# Fitting a helical minibinder to a phage head-tail adaptor

A surface that mixes greasy and polar groups poses an awkward chemical problem. Covering its hydrocarbon is favorable, but a polar group stripped of water needs a new partner in return. The site considered here, on a bacteriophage head-tail adaptor from Actinomycetaceae, is such a mixture: strands and loops in which isoleucine, valine and proline lie among arginine, glutamine and backbone hydrogen-bonding groups. All structures and binding effects described here are inferred by computation, not observed in experiments.

The target sequence: MASIGSMHETIDLITPIPVRDQAGFTTTTDQIVASVRAYREVRHASAAWVNRAAFTKATVLFRIRTIPGLDISEEMEIATHDGRYVIDSVETLGRYVEILAHHTTAEGS

The starting design, a 75-residue minibinder: SDEEEEAEAIVAWLVRLFQENPLELSEEIKAKYREAIRLWNEEDSEGLLELMRRYRREFEEAEEEIERRKRERQQ

A model of the two together, with the target as the first chain:
Amino acid sequence: MASIGSMHETIDLITPIPVRDQAGFTTTTDQIVASVRAYREVRHASAAWVNRAAFTKATVLFRIRTIPGLDISEEMEIATHDGRYVIDSVETLGRYVEILAHHTTAEGS
Amino acid sequence: SDEEEEAEAIVAWLVRLFQENPLELSEEIKAKYREAIRLWNEEDSEGLLELMRRYRREFEEAEEEIERRKRERQQ
């Protein structure tokens, strides 16, 4: 993994939580678990990405400092200035956590 | 350092409190929690310890109230 110096932006780590609305229905709301500075790097998709453009998602690497007590998981999502990301994998590397995620598209279901 | 180790323990405690009780904490407490995380992320252990000197009691009171409510619901 190459270092790119101080290329950082603030991201929100988000967990969905169930809540009951005023009408009594259970809905989901987002809770920001942490807002942190992250290194961000756009990665190329695999060969499958190139061959299946209709299903192609750009993979982004986010790297943040570990947060004691916070287990980052694939059930969480990341929000940035350019939208929302679904987490594909999480790896702890020393004092840092590396998160591979893909952008959520507006394509229907 | 001793400051970083203390800060690490504090962050772990606050994260657990926040994640286990997402609907029980006031917006004021949540804001202080997020500031603590920001200070940790910026490697500012001294600033985080200063924040805790001012607000630890509020976090502790929130935790105590949450535990009291849990006991009442279990009865």

The binder meets the target with two helices and the loop that follows them. Each mutant is built on the working design, the best one so far, and compared with it. At the outset, that is the starting design.

1. E8A+F18R leaves predicted affinity about the same, so neither mutation is kept. Both are in the first helix. Glu8 rests against the target's Pro68, which the shorter Ala8 only grazes. Phe18 covers the target's Gln31 and Val33, while Arg18 gives up the valine but stays against Gln31 and hydrogen-bonds to it through the binder's backbone. The binder's Tyr33 now leans on Val33, which may help make up for the missing ring.

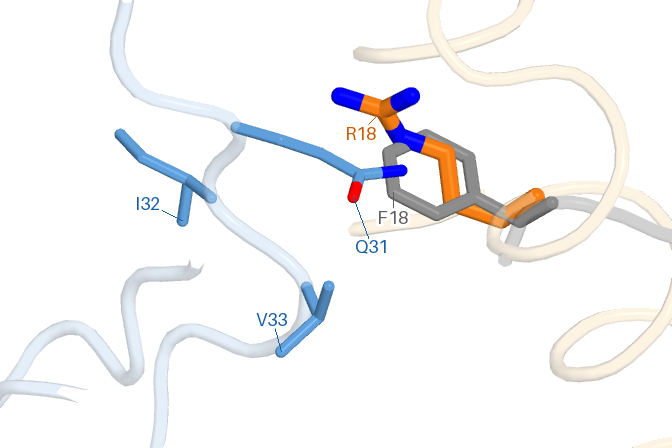
F18R beside target residues Gln31, Ile32 and Val33, with the old side chain in gray, the new one in orange and the target's residues in blue. Throughout, dashed lines are the polar contacts of just the one model drawn; the description keeps to bonds found in a majority of the models.

2. W40V comes out far behind in the prediction. Trp40, in the second helix, lies against the target's Arg65 and Pro68, hydrogen-bonds to the backbone of Thr66, and binds Arg65 through its own backbone. Val40 only skims this region and makes neither bond. Valine is hydrophobic too, but probably lacks the reach and polar NH that make an indole suit this spot. A new salt bridge from the binder's Glu43 to Arg65 does not compensate.

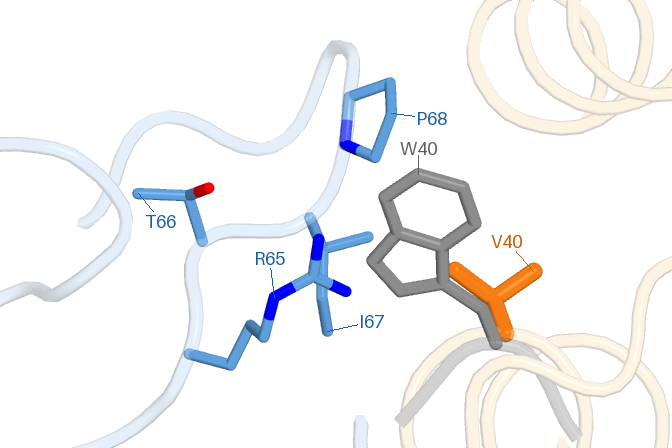
W40V with target residues Arg65, Thr66, Ile67 and Pro68.

3. With E8S, the prediction is essentially level. Serine, like alanine before it, loses most of the contact that Glu8 makes with the target's Pro68. Since this mutation stands alone, it suggests that neither the length nor the charge of the glutamate contributes much. The working design stays as it is.

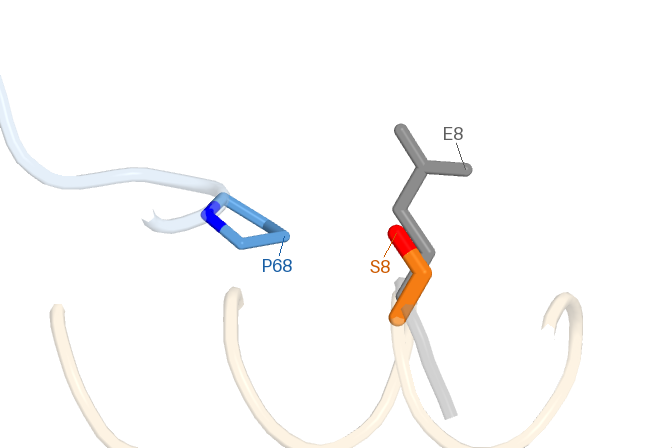
E8S next to the target's Pro68.

4. V15R+F18Y sharply decreases predicted affinity. In the first helix, Arg15 keeps the contacts of Val15 with the target's Gly69 and Leu70 and extends to Ile67. Tyr18 keeps those of Phe18 and adds a hydrogen bond to the backbone of target Ile32. These gains do not explain the loss. One possible cost is placing a charged side chain against a nonpolar loop, though the pair does not separate the two effects.

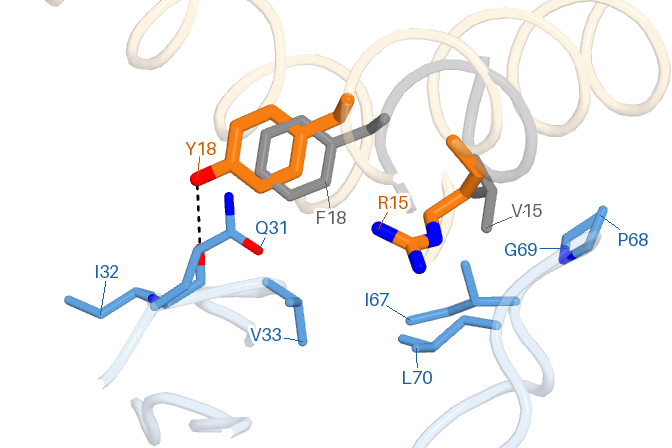
V15R+F18Y with target residues Gln31 to Val33 and Ile67 to Leu70.

5. W40E falls far behind in the prediction, and the model cannot place this binder on the target with confidence. A glutamate near the target's Arg65 might look like a ready salt bridge, but there are no reliable new contacts to read. Together with the valine result, this suggests that the broad ring of Trp40 helps seat the whole binder.

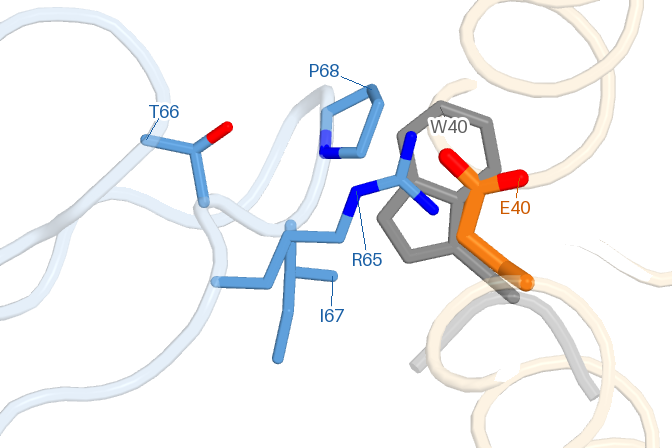
W40E, laid onto the earlier design's pose, with target residues Arg65 to Pro68.

6. Predicted affinity decreases with I37T. The binder's Ile37, in the second helix, meets the target's Ile67 in a simple hydrocarbon contact. Thr37 loses it and only brushes Ala34 and Ser35. Threonine keeps the branched shape but is shorter and more polar, so it probably cannot fill the same space.

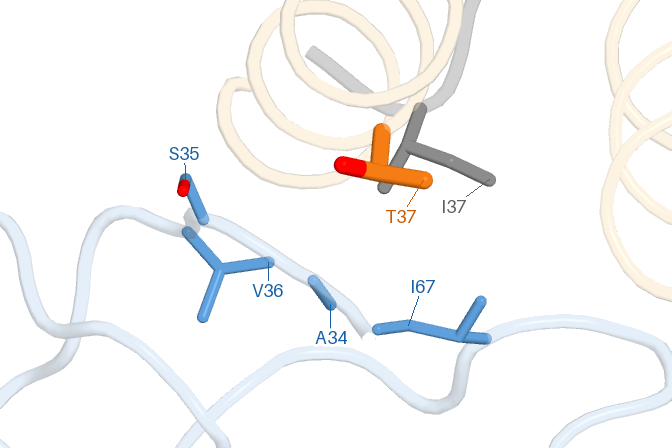
I37T among target residues Ala34, Ser35, Val36 and Ile67.

7. P22L+K30R comes out behind in the prediction. Leu22, in the first helix, keeps the proline's contact with target Ile17 and also reaches Gln31. In the second helix, Arg30 stays at the fringe of Gln31, as Lys30 does. The binder's Leu23 gains contact with that glutamine while Phe18 loses it. Extra bulk may be disturbing the local fit, but the loss cannot be assigned to either mutation.

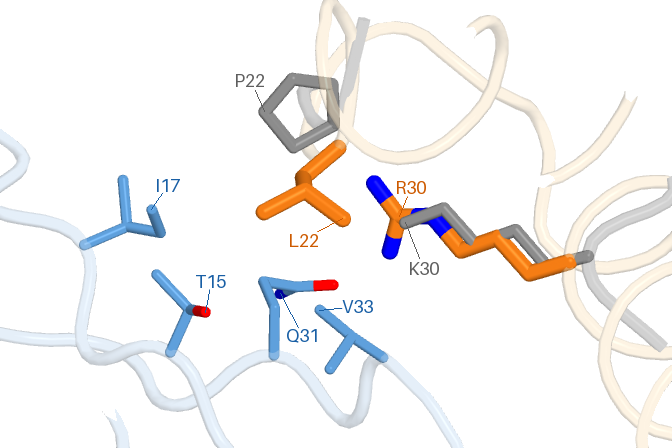
P22L+K30R with target residues Thr15, Ile17, Gln31 and Val33.

8. Y33K brings a large decrease in predicted affinity. The binder's Tyr33, in the second helix, hydrogen-bonds to the backbone of the target's Val33, and Lys33 does so too. Meanwhile the binder's Phe18 loses contact with target Gln31. The hydrogen bond alone is evidently not enough. The rigid, uncharged ring may support neighboring side chains in a way that flexible lysine cannot.

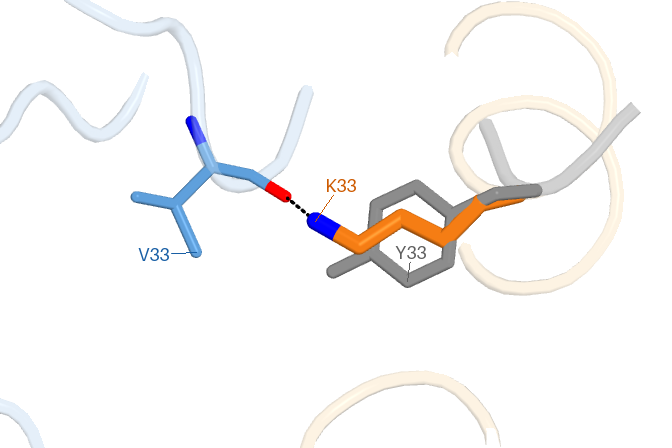
Y33K opposite the target's Val33.

9. E43D makes no appreciable difference to predicted affinity and is not carried forward. Glu43, in the loop after the second helix, lies against the target's Arg65, and the shorter Asp43 forms a salt bridge with it. Ion pairs within reach of water often yield little, because both charges are already well solvated, and that may be the case here.

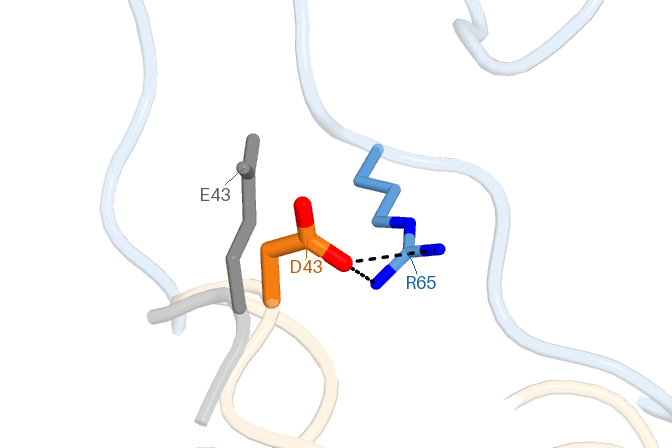
E43D beside the target's Arg65.

10. F18A+N41L ends up far behind in the prediction. Ala18 has no lasting contact with the target, whereas Phe18 covers Gln31 and Val33. In the second helix, Leu41 keeps the contact of Asn41 with target Val36 and adds Arg65 and Ile67. Losing the ring is a plausible cost, but so is putting a leucine near backbone groups to which it cannot hydrogen-bond.

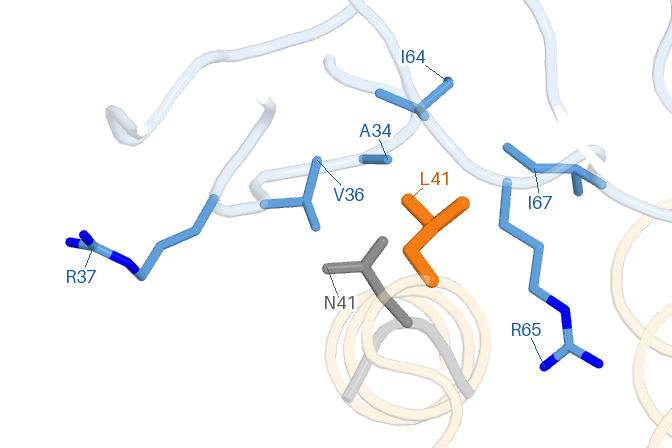
N41L with target residues Ala34, Val36, Arg37, Ile64, Arg65 and Ile67.

11. For V11G, predicted affinity decreases steeply, and no dependable bound arrangement emerges. Val11, in the first helix, sits against the ring of the target's Pro68. Glycine removes that nonpolar surface and also tends to destabilize helices, so the damage could lie in the interface, the binder's fold or both.

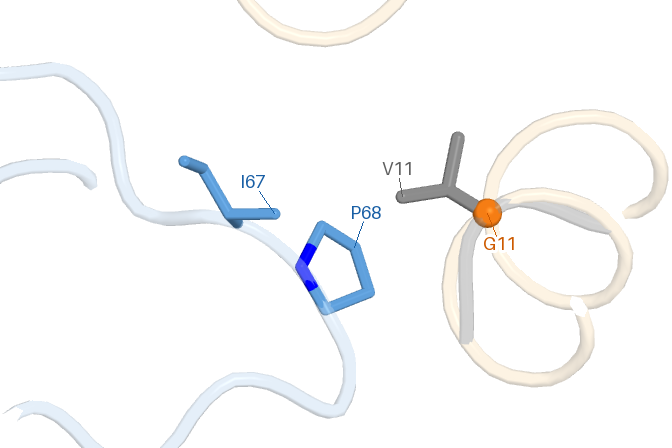
V11G, laid onto the earlier design's pose, near target residues Ile67 and Pro68.

12. V11M+F18A decreases predicted affinity. Met11 preserves the contact with the target's Pro68, while Ala18 retains only a faint touch on Gln31. The binder's Ile37 also shifts from target Ile67 to Ala34. Both mutants containing F18A lose ground, which points toward a need for a sizable side chain there, although each has a second mutation that could share the blame.

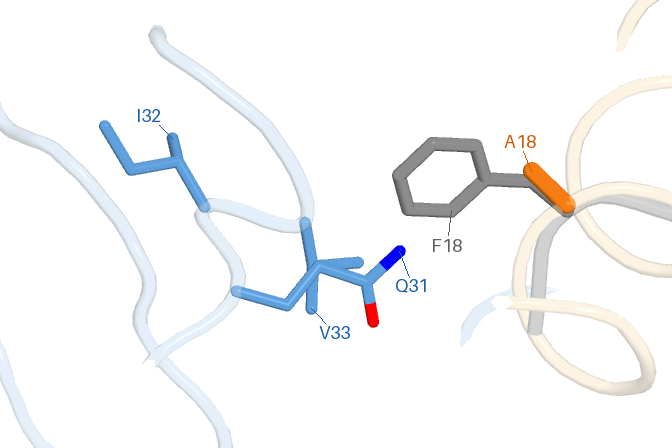
F18A facing target residues Gln31, Ile32 and Val33.

13. V15A+P22A finishes about even in the prediction, leaving the working design unchanged. Ala15 still meets the target's Gly69 and Leu70, while Ala22 has only slight contact with Ile17 and Gln31. The binder gains hydrogen bonds to the target's backbone, from Gln19 to Asp71 and from Arg34 to Ile32. Both mutations could be neutral, or their effects could cancel.

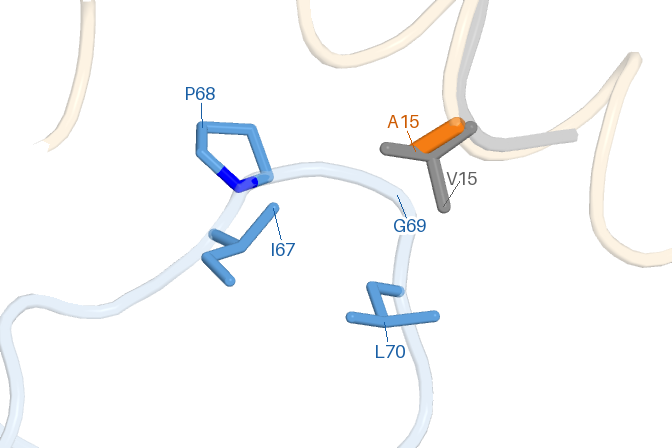
V15A against the target loop from Ile67 to Leu70.

14. The prediction puts P22S+I37M behind. Ser22 trades the proline's contact with target Ile17 for a hydrogen bond to Gln31, and the binder's Glu43 gains one to target Tyr96. Met37, however, only brushes Ser35 and Ile67. As with threonine, a weaker fit to Ile67 accompanies a loss, which hints that isoleucine's shape matters as well as its greasiness. The serine's share is unknown.

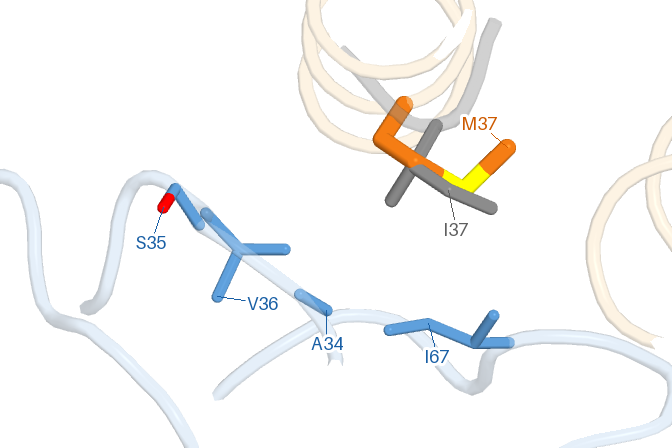
I37M with target residues Ala34, Ser35, Val36 and Ile67.

15. F18Y+N41Q holds predicted affinity roughly steady, and neither mutation is adopted. Tyr18 preserves the ring's contacts with target Gln31 and Val33, with added hydrogen bonds to Gln31 and the backbone of Ile32. Gln41 stays against Val36 and bonds to the backbone of Arg65. The new bonds may merely replace ones to water. Because tyrosine is tolerated here, V15R becomes the likelier cause of the loss in mutant 4.

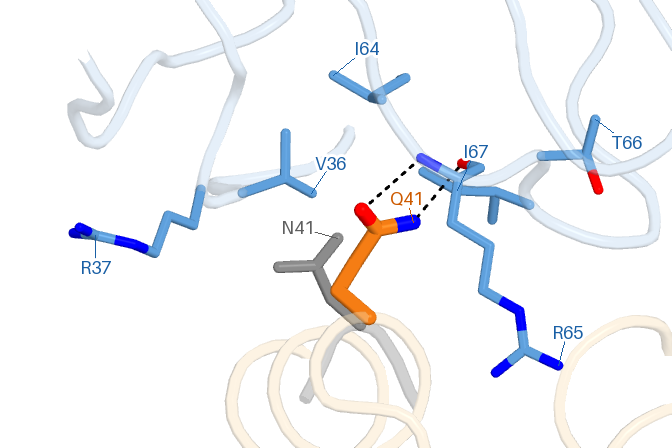
N41Q with target residues Val36, Arg37 and Ile64 to Ile67.

16. P22A comes out ahead in the prediction and becomes the working design. Ala22 rests against the target's Gln31, where Pro22 leaned on Ile17. The second helix also engages more closely: Lys30 hydrogen-bonds to Gln31, Arg34 bonds to the backbone of target Ile32, and Tyr33 settles against target Val33. A small, helix-friendly residue may let both helices sit better on this strand. In hindsight, V15A probably offset this benefit in mutant 13.

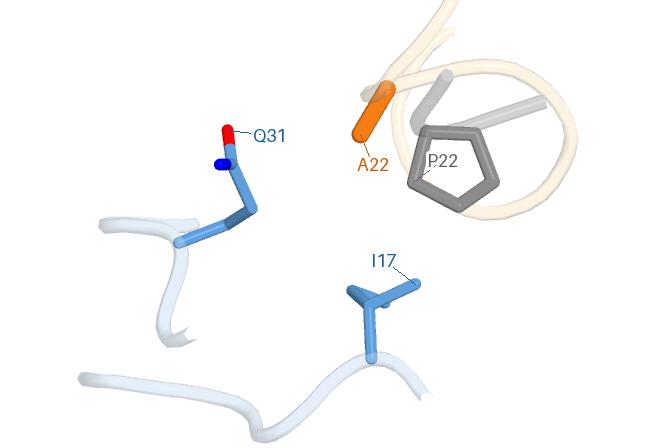
P22A with target residues Ile17 and Gln31.

17. K30N+E43D, built on the Ala22 design, decreases predicted affinity by a wide margin and is dropped. Asn30 loses the lysine's hydrogen bond to target Gln31 and finds no stable substitute, and the bond from binder Arg34 to the Ile32 backbone disappears too. Asp43 again forms a salt bridge with target Arg65. E43D alone was neutral in the earlier design, so the likelier cause is K30N, whose side chain seems too short to reach.

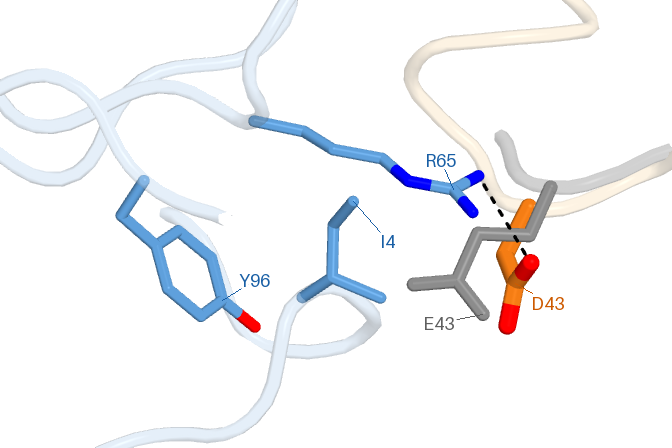
E43D with target residues Ile4, Arg65 and Tyr96.

18. E8A+Q19L increases predicted affinity, and both mutations join P22A in the working design. Ala8 largely lets go of the target's Pro68. Gln19, in the first helix, now only grazes the target, and Leu19 likewise makes light contacts, with Thr15, Ile17, Val33, Gly69 and Leu70. Elsewhere, binder Leu23 reaches Gln31, Trp40 reaches Ile67, and Asn41 bonds to the backbone of Arg65. Leucine plausibly suits its mostly nonpolar surroundings better than glutamine, and earlier changes at position 8 looked neutral, but Q19L is never tested alone.

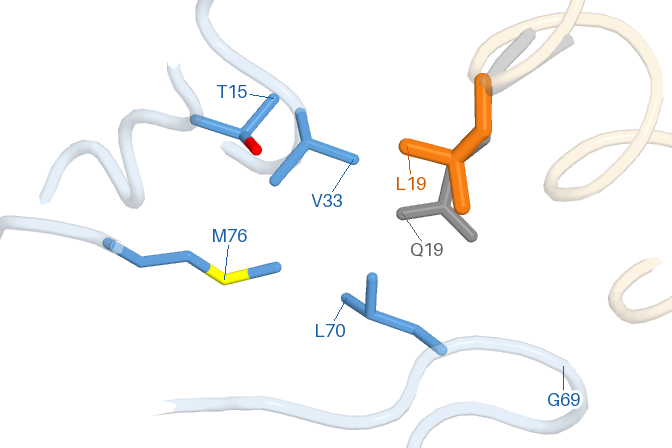
Q19L among target residues Thr15, Val33, Gly69, Leu70 and Met76.

The best design overall carries E8A+Q19L+P22A. It comes out far ahead of the starting design in the prediction, and its interface is modelled with confidence.

The final sequence: SDEEEEAAAIVAWLVRLFLENALELSEEIKAKYREAIRLWNEEDSEGLLELMRRYRREFEEAEEEIERRKRERQQ

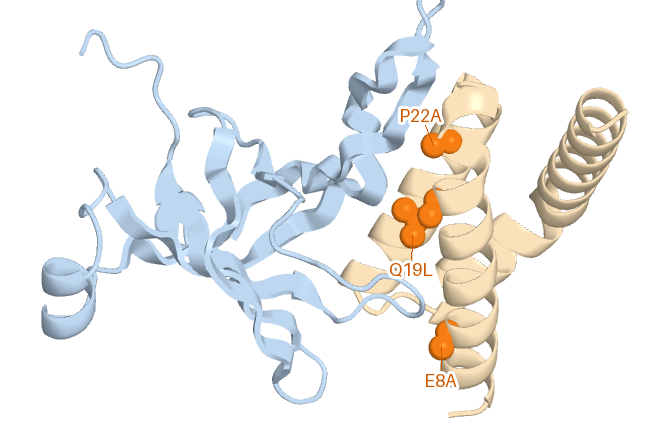
The whole final complex, with the target in pale blue, the binder in pale orange and the side chains that differ from the start as orange spheres.

What does this target want from a binder? Around its stretch from Arg65 to Leu70, the predictions favor well-fitted, largely nonpolar side chains. The binder's Trp40 supplies a broad ring against Arg65, Ile67 and Pro68, plus a hydrogen bond to the Thr66 backbone. Ile37 fits against target Ile67, Val11 and Ala12 meet Pro68, and Val15 covers Gly69 and Leu70.

Along the target's strand from Gln31 to Val33, the predictions favor aromatic rings together with long polar side chains. That means tyrosine at binder position 33, a large residue such as phenylalanine at 18, and Lys30 and Arg34 reaching Gln31 and the Ile32 backbone. Alanine is preferred at 22, with Leu23 alongside covering target Ile17 and Val19, and leucine appears to suit binder position 19. An amide at 41 can pair with the target's backbone. Binder Glu4 and Glu43 form salt bridges with the target's arginines, although an extra ion pair at 43 brings no predicted gain, and position 8 tolerates small residues.

The predictions argue against replacing Trp40 with a small or acidic residue, and against glycine at 11, lysine at 33 and threonine at 37. With less certainty, because they appear only in pairs of mutations, they also disfavor arginine at 15, alanine at 18, asparagine at 30 and methionine at 37. Above all, they favor preserving the close fit of the existing rings and branched side chains, whose loss an added hydrogen bond or salt bridge is not expected to repay.